# Exploring a nanobody's interface with a KOW domain-containing protein

The target is a KOW domain-containing protein from Pseudomonadota, possibly one domain of it: MDIAVSRYCSINQVRSLVEFMQFNQAFLSHTPISGVFYQHNDFVLVVSGAHSGSKGSLVSLISLSPEPTFILELESGFDVEKKQSELAYAAS

The starting nanobody, numbered sequentially rather than by an antibody scheme: QLQLVESGGGLVQAGGSMRLSCAASRNIDFLFMGWHRQAPGKQRELVAKILVSWTKYADSVKGRFTISRDNTKNTVYLQMNSLKVEDTAVYYCAAGFSLREWDYWGQGTQVTVSS

Predicted starting complex, target first:
């Protein structure tokens, strides 16, 4: 899909199968994405919200707006969705 | 637009094996794909999910069922071994963008496990 979307049309309104696959492909292949601070398989600490204090690895990028949102596989084995602002790199 | 078509269901004896297929009308390489099932009178439940090589299973099927895919055929599989009568259900293929939302669904294929 050619995504020539005007500035008045938010990315949420143009959400599509092709767009999702494109940014998730970029994430999974470690290709930089504007506004996304983490890469696939980064080990992170949950610093706020549900599961605060837990650590895990980033599995997928599932949304870019309103902020990047990831699927995180916790060390416990649970899979959770976390916003970029809820994460930090794990200290060790 | 994505269309999903399941096949491979039918009647099988308890202890037997069966492989379900889900053919997608287009590329599914970077989507969440999953198998769900619904037994009569019960809520639909996730059986297995896959993203690239990352897989997760419901506890009730872990060790018996395997989800896999062949991206050259845009197809997802569910290999079901050591089948039990309680595995009897309509099995649905689904695709989605997250852990909680499945945006595309197939029509389902019946699996019946007899004693």

All structures and binding changes described here are computed predictions, not laboratory measurements.

## CDR1 and the target's helical face

Round 1 makes the substitution D29L in the binder's CDR1, where the aspartate only grazes target M21. The change is expected to reduce affinity, so the starting design remains the baseline. The variant has no reliable predicted pose, and such a faint original contact does not explain the loss.

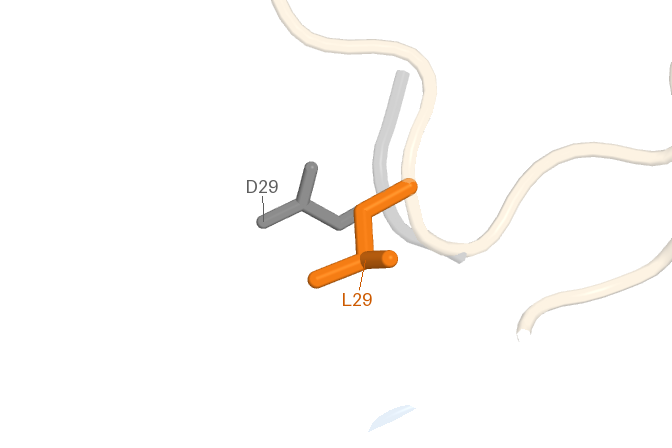
The D29L site, with the old side chain in gray and the new one in orange; target residues, blue in other close-ups, are too distant to appear. These views use one predicted model apiece and draw its polar contacts as dashes; the text follows the consensus of the predictions, so the two can differ.

Round 2 tries L31W. Binder L31 rests against L17, F20 and M21, a hydrophobic patch on the target's helical face. A large drop in affinity is predicted, and leucine stays. The complex can no longer be modelled with confidence, plausibly because tryptophan's double ring needs more room than the patch offers.

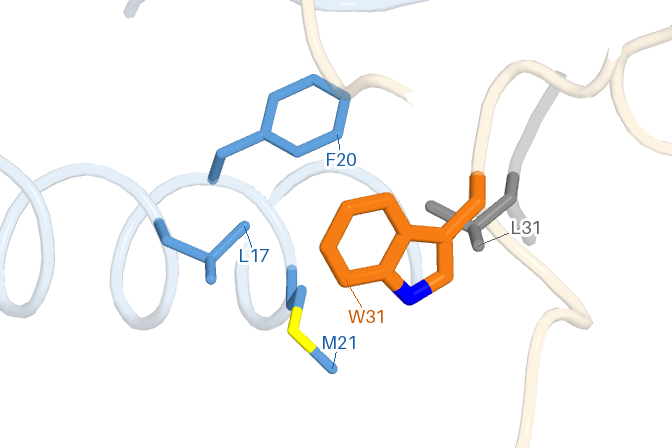
L31W beside target L17, F20 and M21.

## The three loops across helix and strands

Round 3 pairs K56N in CDR2 with F97W in CDR3. Binder K56 forms salt bridges with target E73 and D79 and a hydrogen bond to the backbone of G77, while binder F97 lies against target L17 and F20. The pair is expected to reduce affinity sharply and is dropped. No dependable pose emerges. Losing a positive charge beside acidic residues could be responsible, as could crowding the helix with a larger ring.

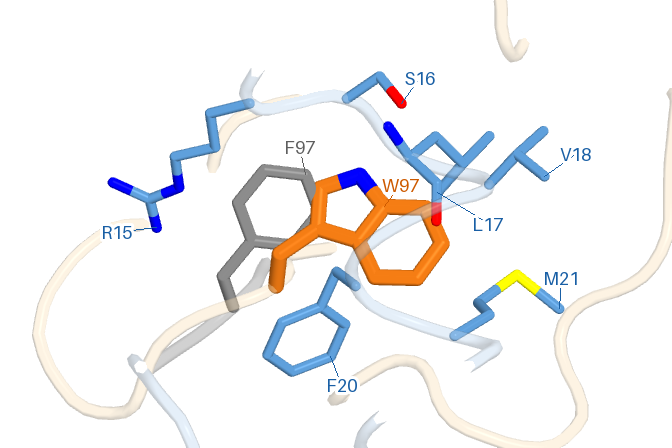
F97W, overlaid on the earlier design's pose, with nearby target residues including L17, F20 and M21.

Round 4 combines F32I and G96R. In CDR1, F32 spans target F20 on the helix and S60, I62 and I71 on the strands; in CDR3, G96 just brushes target F20. Predicted affinity falls steeply, and neither substitution is kept. The binding geometry becomes uncertain. A long, charged arginine may not fit where glycine sat, although this round cannot separate the two changes.

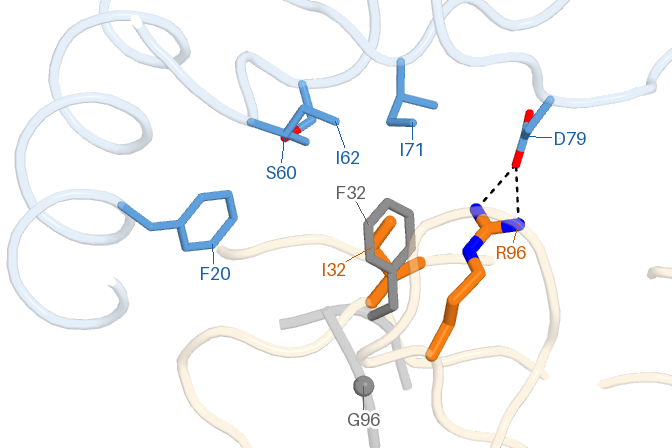
F32I and G96R with target F20, S60, I62, I71 and D79.

Round 5 introduces F30Y and F97M. Binder F30, in CDR1, lies along target M21, Q25 and L28 and makes a backbone hydrogen bond to N24; binder F97 covers target L17 and F20. Together the substitutions are expected to enhance affinity, and both enter the baseline. Each new residue keeps its predecessor's contacts. Tyrosine's hydroxyl may suit the partly polar surroundings of target Q25, or flexible methionine may settle better against the helix, but neither can be credited alone.

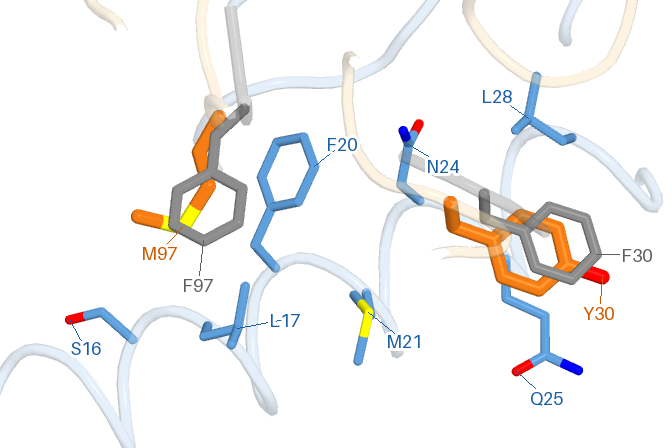
F30Y and F97M with target residues including L17, F20, M21, N24, Q25 and L28.

Round 6 tests F32I by itself. In the current baseline, binder F32 touches target F20, S60 and I71. Affinity is expected to stay about the same, and phenylalanine is retained. Isoleucine makes only a glancing contact with target I71, so the ring's packing appears dispensable here. That points to G96R as the likelier problem in round 4, though the baseline has since changed.

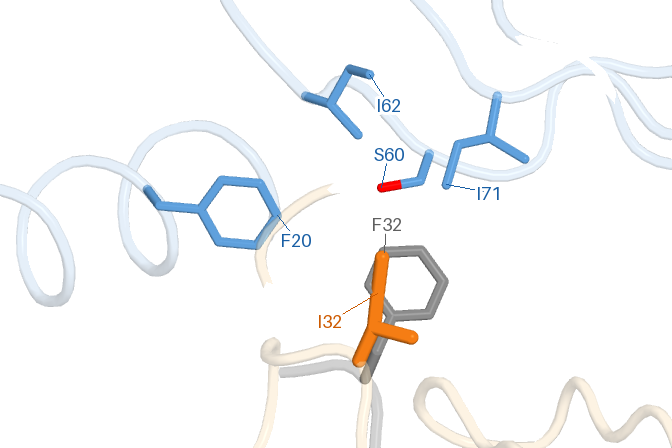
F32I near target F20, S60, I62 and I71.

## CDR3 and its surroundings

Round 7 makes M97W, replacing the binder methionine that sits against target L17 and F20. This is expected to reduce affinity greatly, so methionine stays. As in round 3, a variant carrying W97 cannot be placed reliably. Phenylalanine and methionine are both accommodated, which suggests that tryptophan exceeds the space available.

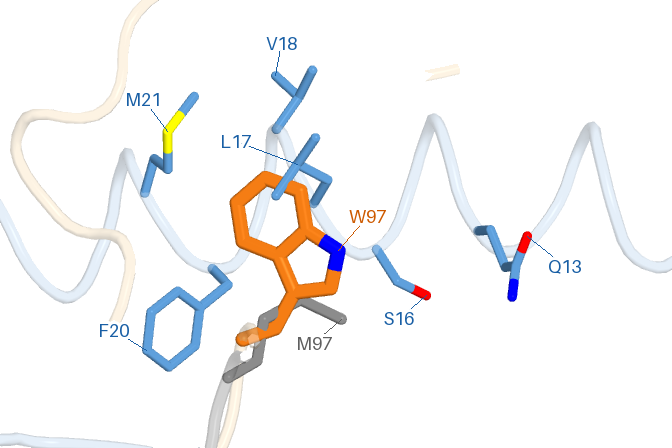
M97W, overlaid on the earlier design's pose, among target Q13, S16, L17, V18, F20 and M21.

Round 8 brings together G96L and L99F. Binder G96 lightly touches target F20, while binder L99 contacts target I71, D79, V80 and E81 and makes a backbone hydrogen bond to E81. The prediction is a major loss of affinity, and the baseline holds. There is no trustworthy pose to inspect. Both variants that replace G96 fare badly, hinting that the loop needs glycine's small size or flexibility, but the ring at position 99 could also be at fault.

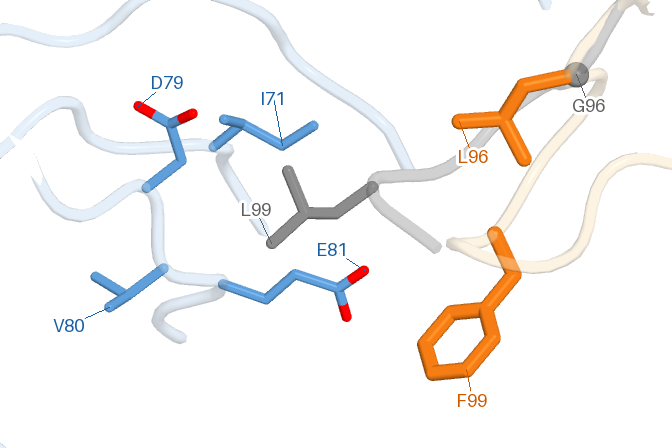
L99F and G96L, overlaid on the earlier design's pose, with target I71, D79, V80 and E81.

Round 9 tries S98L, at a binder serine that skims target I62, I71 and E81. Leucine is expected to weaken binding considerably and is discarded. Its contacts cannot be established. Although two target isoleucines lie nearby, the loop may need a small or polar residue here to hold its shape.

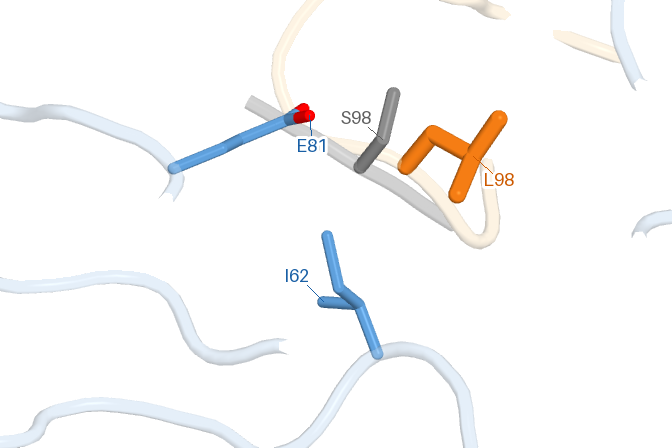
S98L next to target I62 and E81.

Round 10 couples L51Y in CDR2 with S98I. Binder L51 leans on target S60, and binder S98 has the same light contacts as before. Predicted affinity is much lower, so both are set aside. The model finds no convincing arrangement for the complex. A second bulky hydrophobic residue at position 98 may repeat the trouble of round 9, though tyrosine's share is unknown.

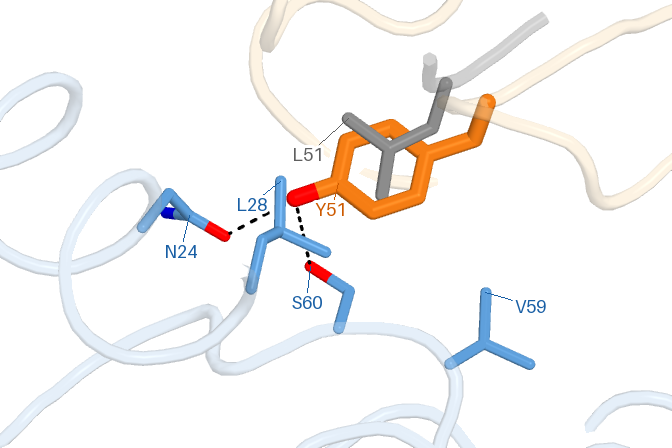
L51Y with target N24, L28, V59 and S60.

## CDR1 and CDR2 around target M21 and S60

Round 11 makes N27Y in CDR1, where the asparagine scarcely reaches target M21. The substitution is expected to reduce affinity substantially, and N27 remains. Tyrosine does pack against target M21, so the contacts do not account for the result. An added contact is no guarantee of a better design.

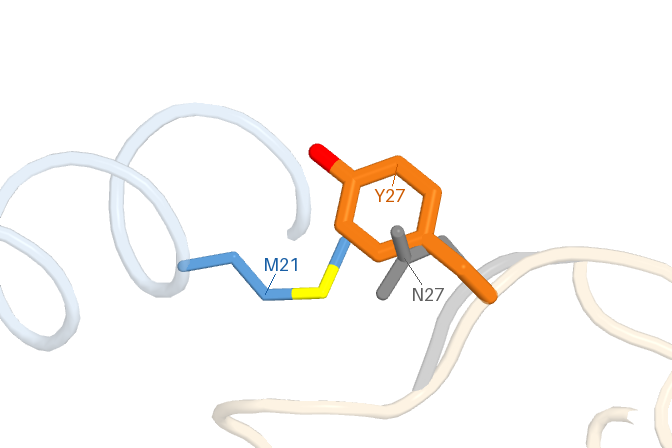
N27Y beside target M21.

Round 12 changes the neighbouring binder residue with I28V. This isoleucine also has only marginal contact with target M21. Valine is expected to enhance affinity and joins the baseline. Its contact with M21 is just as faint, leaving the gain unexplained at the interface; a smaller side chain might help CDR1 settle.

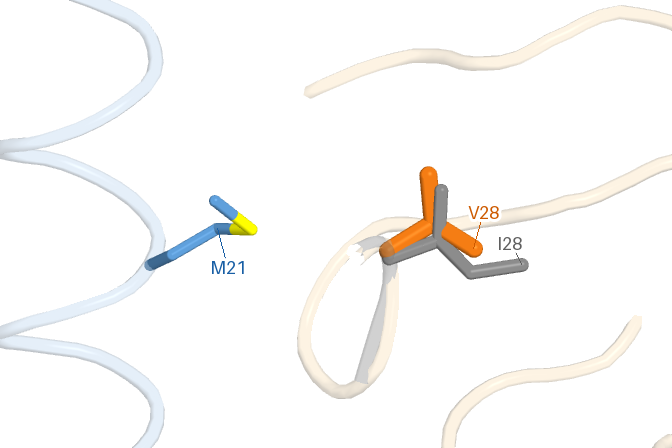
I28V beside target M21.

Round 13 combines F32A and M97V. Binder F32 currently meets target F20, S60, I62 and I71, and binder M97 meets target L17 and F20. A severe fall in affinity is predicted, and neither change is carried forward. The variant lacks a well-defined pose. Shortening both side chains may remove too much hydrophobic cover around target F20, though either substitution could dominate.

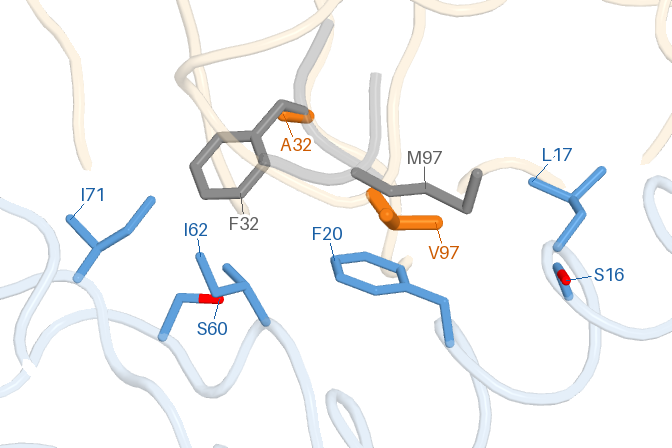
M97V and F32A, overlaid on the earlier design's pose, with target S16, L17, F20, S60, I62 and I71.

Round 14 tests L51P in CDR2. In this baseline the leucine only brushes target N24, V59 and S60. Proline is expected to reduce affinity markedly, so leucine stays. No reliable complex is obtained. With so little direct contact to lose, the likelier cause is structural: proline restricts the backbone and removes an amide hydrogen, which could distort CDR2.

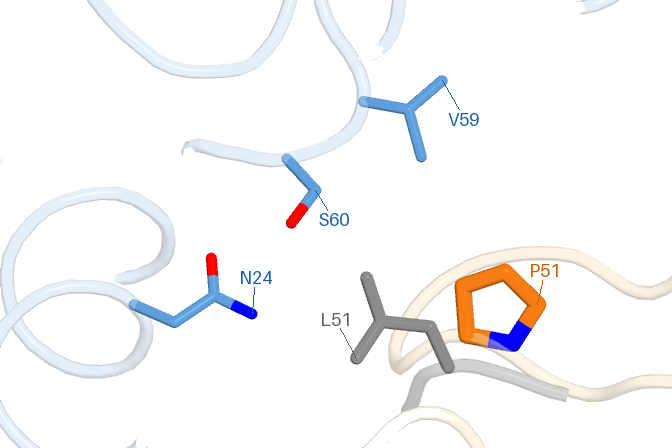
L51P, overlaid on the earlier design's pose, near target N24, V59 and S60.

Round 15 makes L31I, at the binder leucine facing target L17, F20 and M21. Predicted affinity rises, and I31 becomes part of the baseline. Isoleucine touches the same residues, while binder F32 loses its packing against target F20. Taken with L31W, this suggests that the patch suits a medium-sized aliphatic side chain and is sensitive to where it branches.

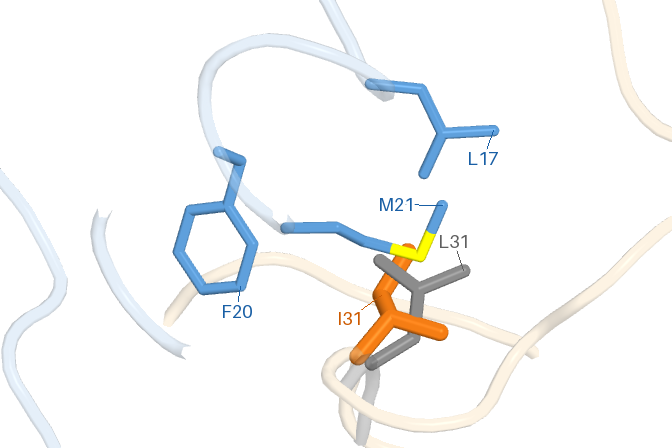
L31I against target L17, F20 and M21.

Round 16 applies D29L to the current baseline, in which binder D29 has no persistent contact with the target. Little change in affinity is expected, and aspartate is kept. Leucine finds no steady partner either. The contrast with round 1 suggests that a substitution's effect depends on the surrounding sequence.

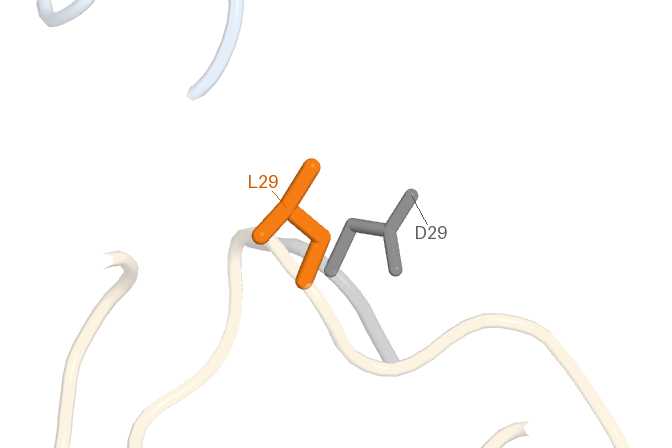
D29L, with no target residue near enough to be shown.

## CDR3 at the strands and CDR2 at the helix

Round 17 introduces L99P in CDR3. The leucine lies against target I71, D79, V80 and E81, with a backbone hydrogen bond to E81. The substitution is expected to enhance affinity and is adopted. Proline retains only the I71 contact, but other binder residues shift. R100 gains a hydrogen bond to the backbone of target D79, F32 trades target I71 for F20 and I62, and K56 loses its salt bridge to target D79. Proline may hold CDR3 in a shape whose benefits outweigh the lost contacts.

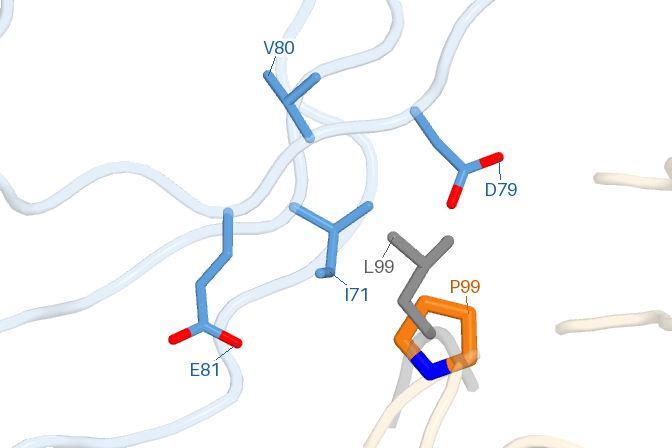
L99P with target I71, D79, V80 and E81.

Round 18 tries V52L in CDR2, where valine just reaches target L28. Predicted affinity is essentially unchanged, so valine stays. Leucine packs against L28 and binder W54 gains packing against target E73, but binder Y30 loses its packing with target M21, as does binder F32 with target I62. These gains and losses may cancel.

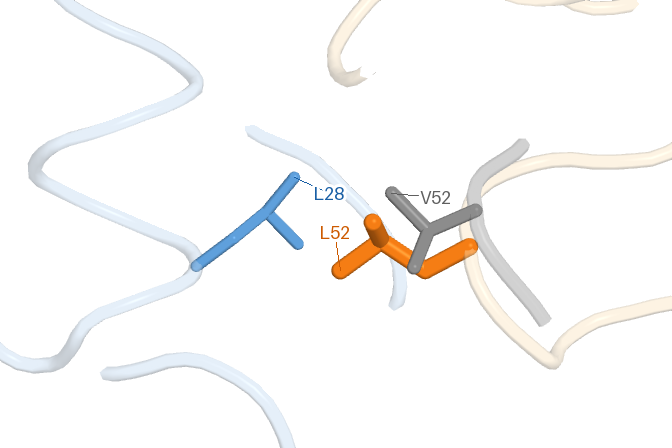
V52L beside target L28.

## The whole interface

The best design, from round 17, carries I28V, F30Y, L31I, F97M and L99P. Its interface is modelled with confidence, and its predicted binding is far better than that of the starting nanobody.

Its sequence: QLQLVESGGGLVQAGGSMRLSCAASRNVDYIFMGWHRQAPGKQRELVAKILVSWTKYADSVKGRFTISRDNTKNTVYLQMNSLKVEDTAVYYCAAGMSPREWDYWGQGTQVTVSS

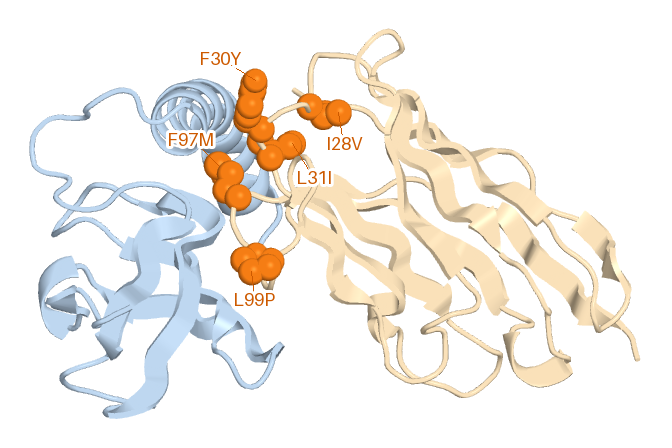
The final complex, with the target in pale blue, the binder in pale orange and the side chains that differ from the start as orange spheres.

On the target's helical face, the predictions favor hydrophobic side chains of moderate size. Binder I31 and M97 together cover target L17, F20 and M21, and framework L2 also meets L17. Aromatic binder Y30 lies along target M21, Q25 and L28 with a backbone hydrogen bond to N24. Binder F32 links target F20 to S60 and I62, although isoleucine is tolerated there in an earlier baseline.

On the strands, the favored design meets acidic residues with positive charges: binder K49 and R100 pair with target D79, and binder K56 with target E73. Binder W54 packs against target V59 and D79 and hydrogen-bonds to E73, while binder L51 meets target S60. Proline at binder position 99 and valine at 28 are preferred, perhaps for their effects on loop shape.

The predictions argue against tryptophan at binder positions 31 and 97, tyrosine at 27, proline at 51 and bulky hydrophobic residues at 98. Replacing G96 or shrinking positions 32 and 97 together also looks unfavorable, though that evidence comes only from paired substitutions. Overall, they favor modest changes of shape over added bulk.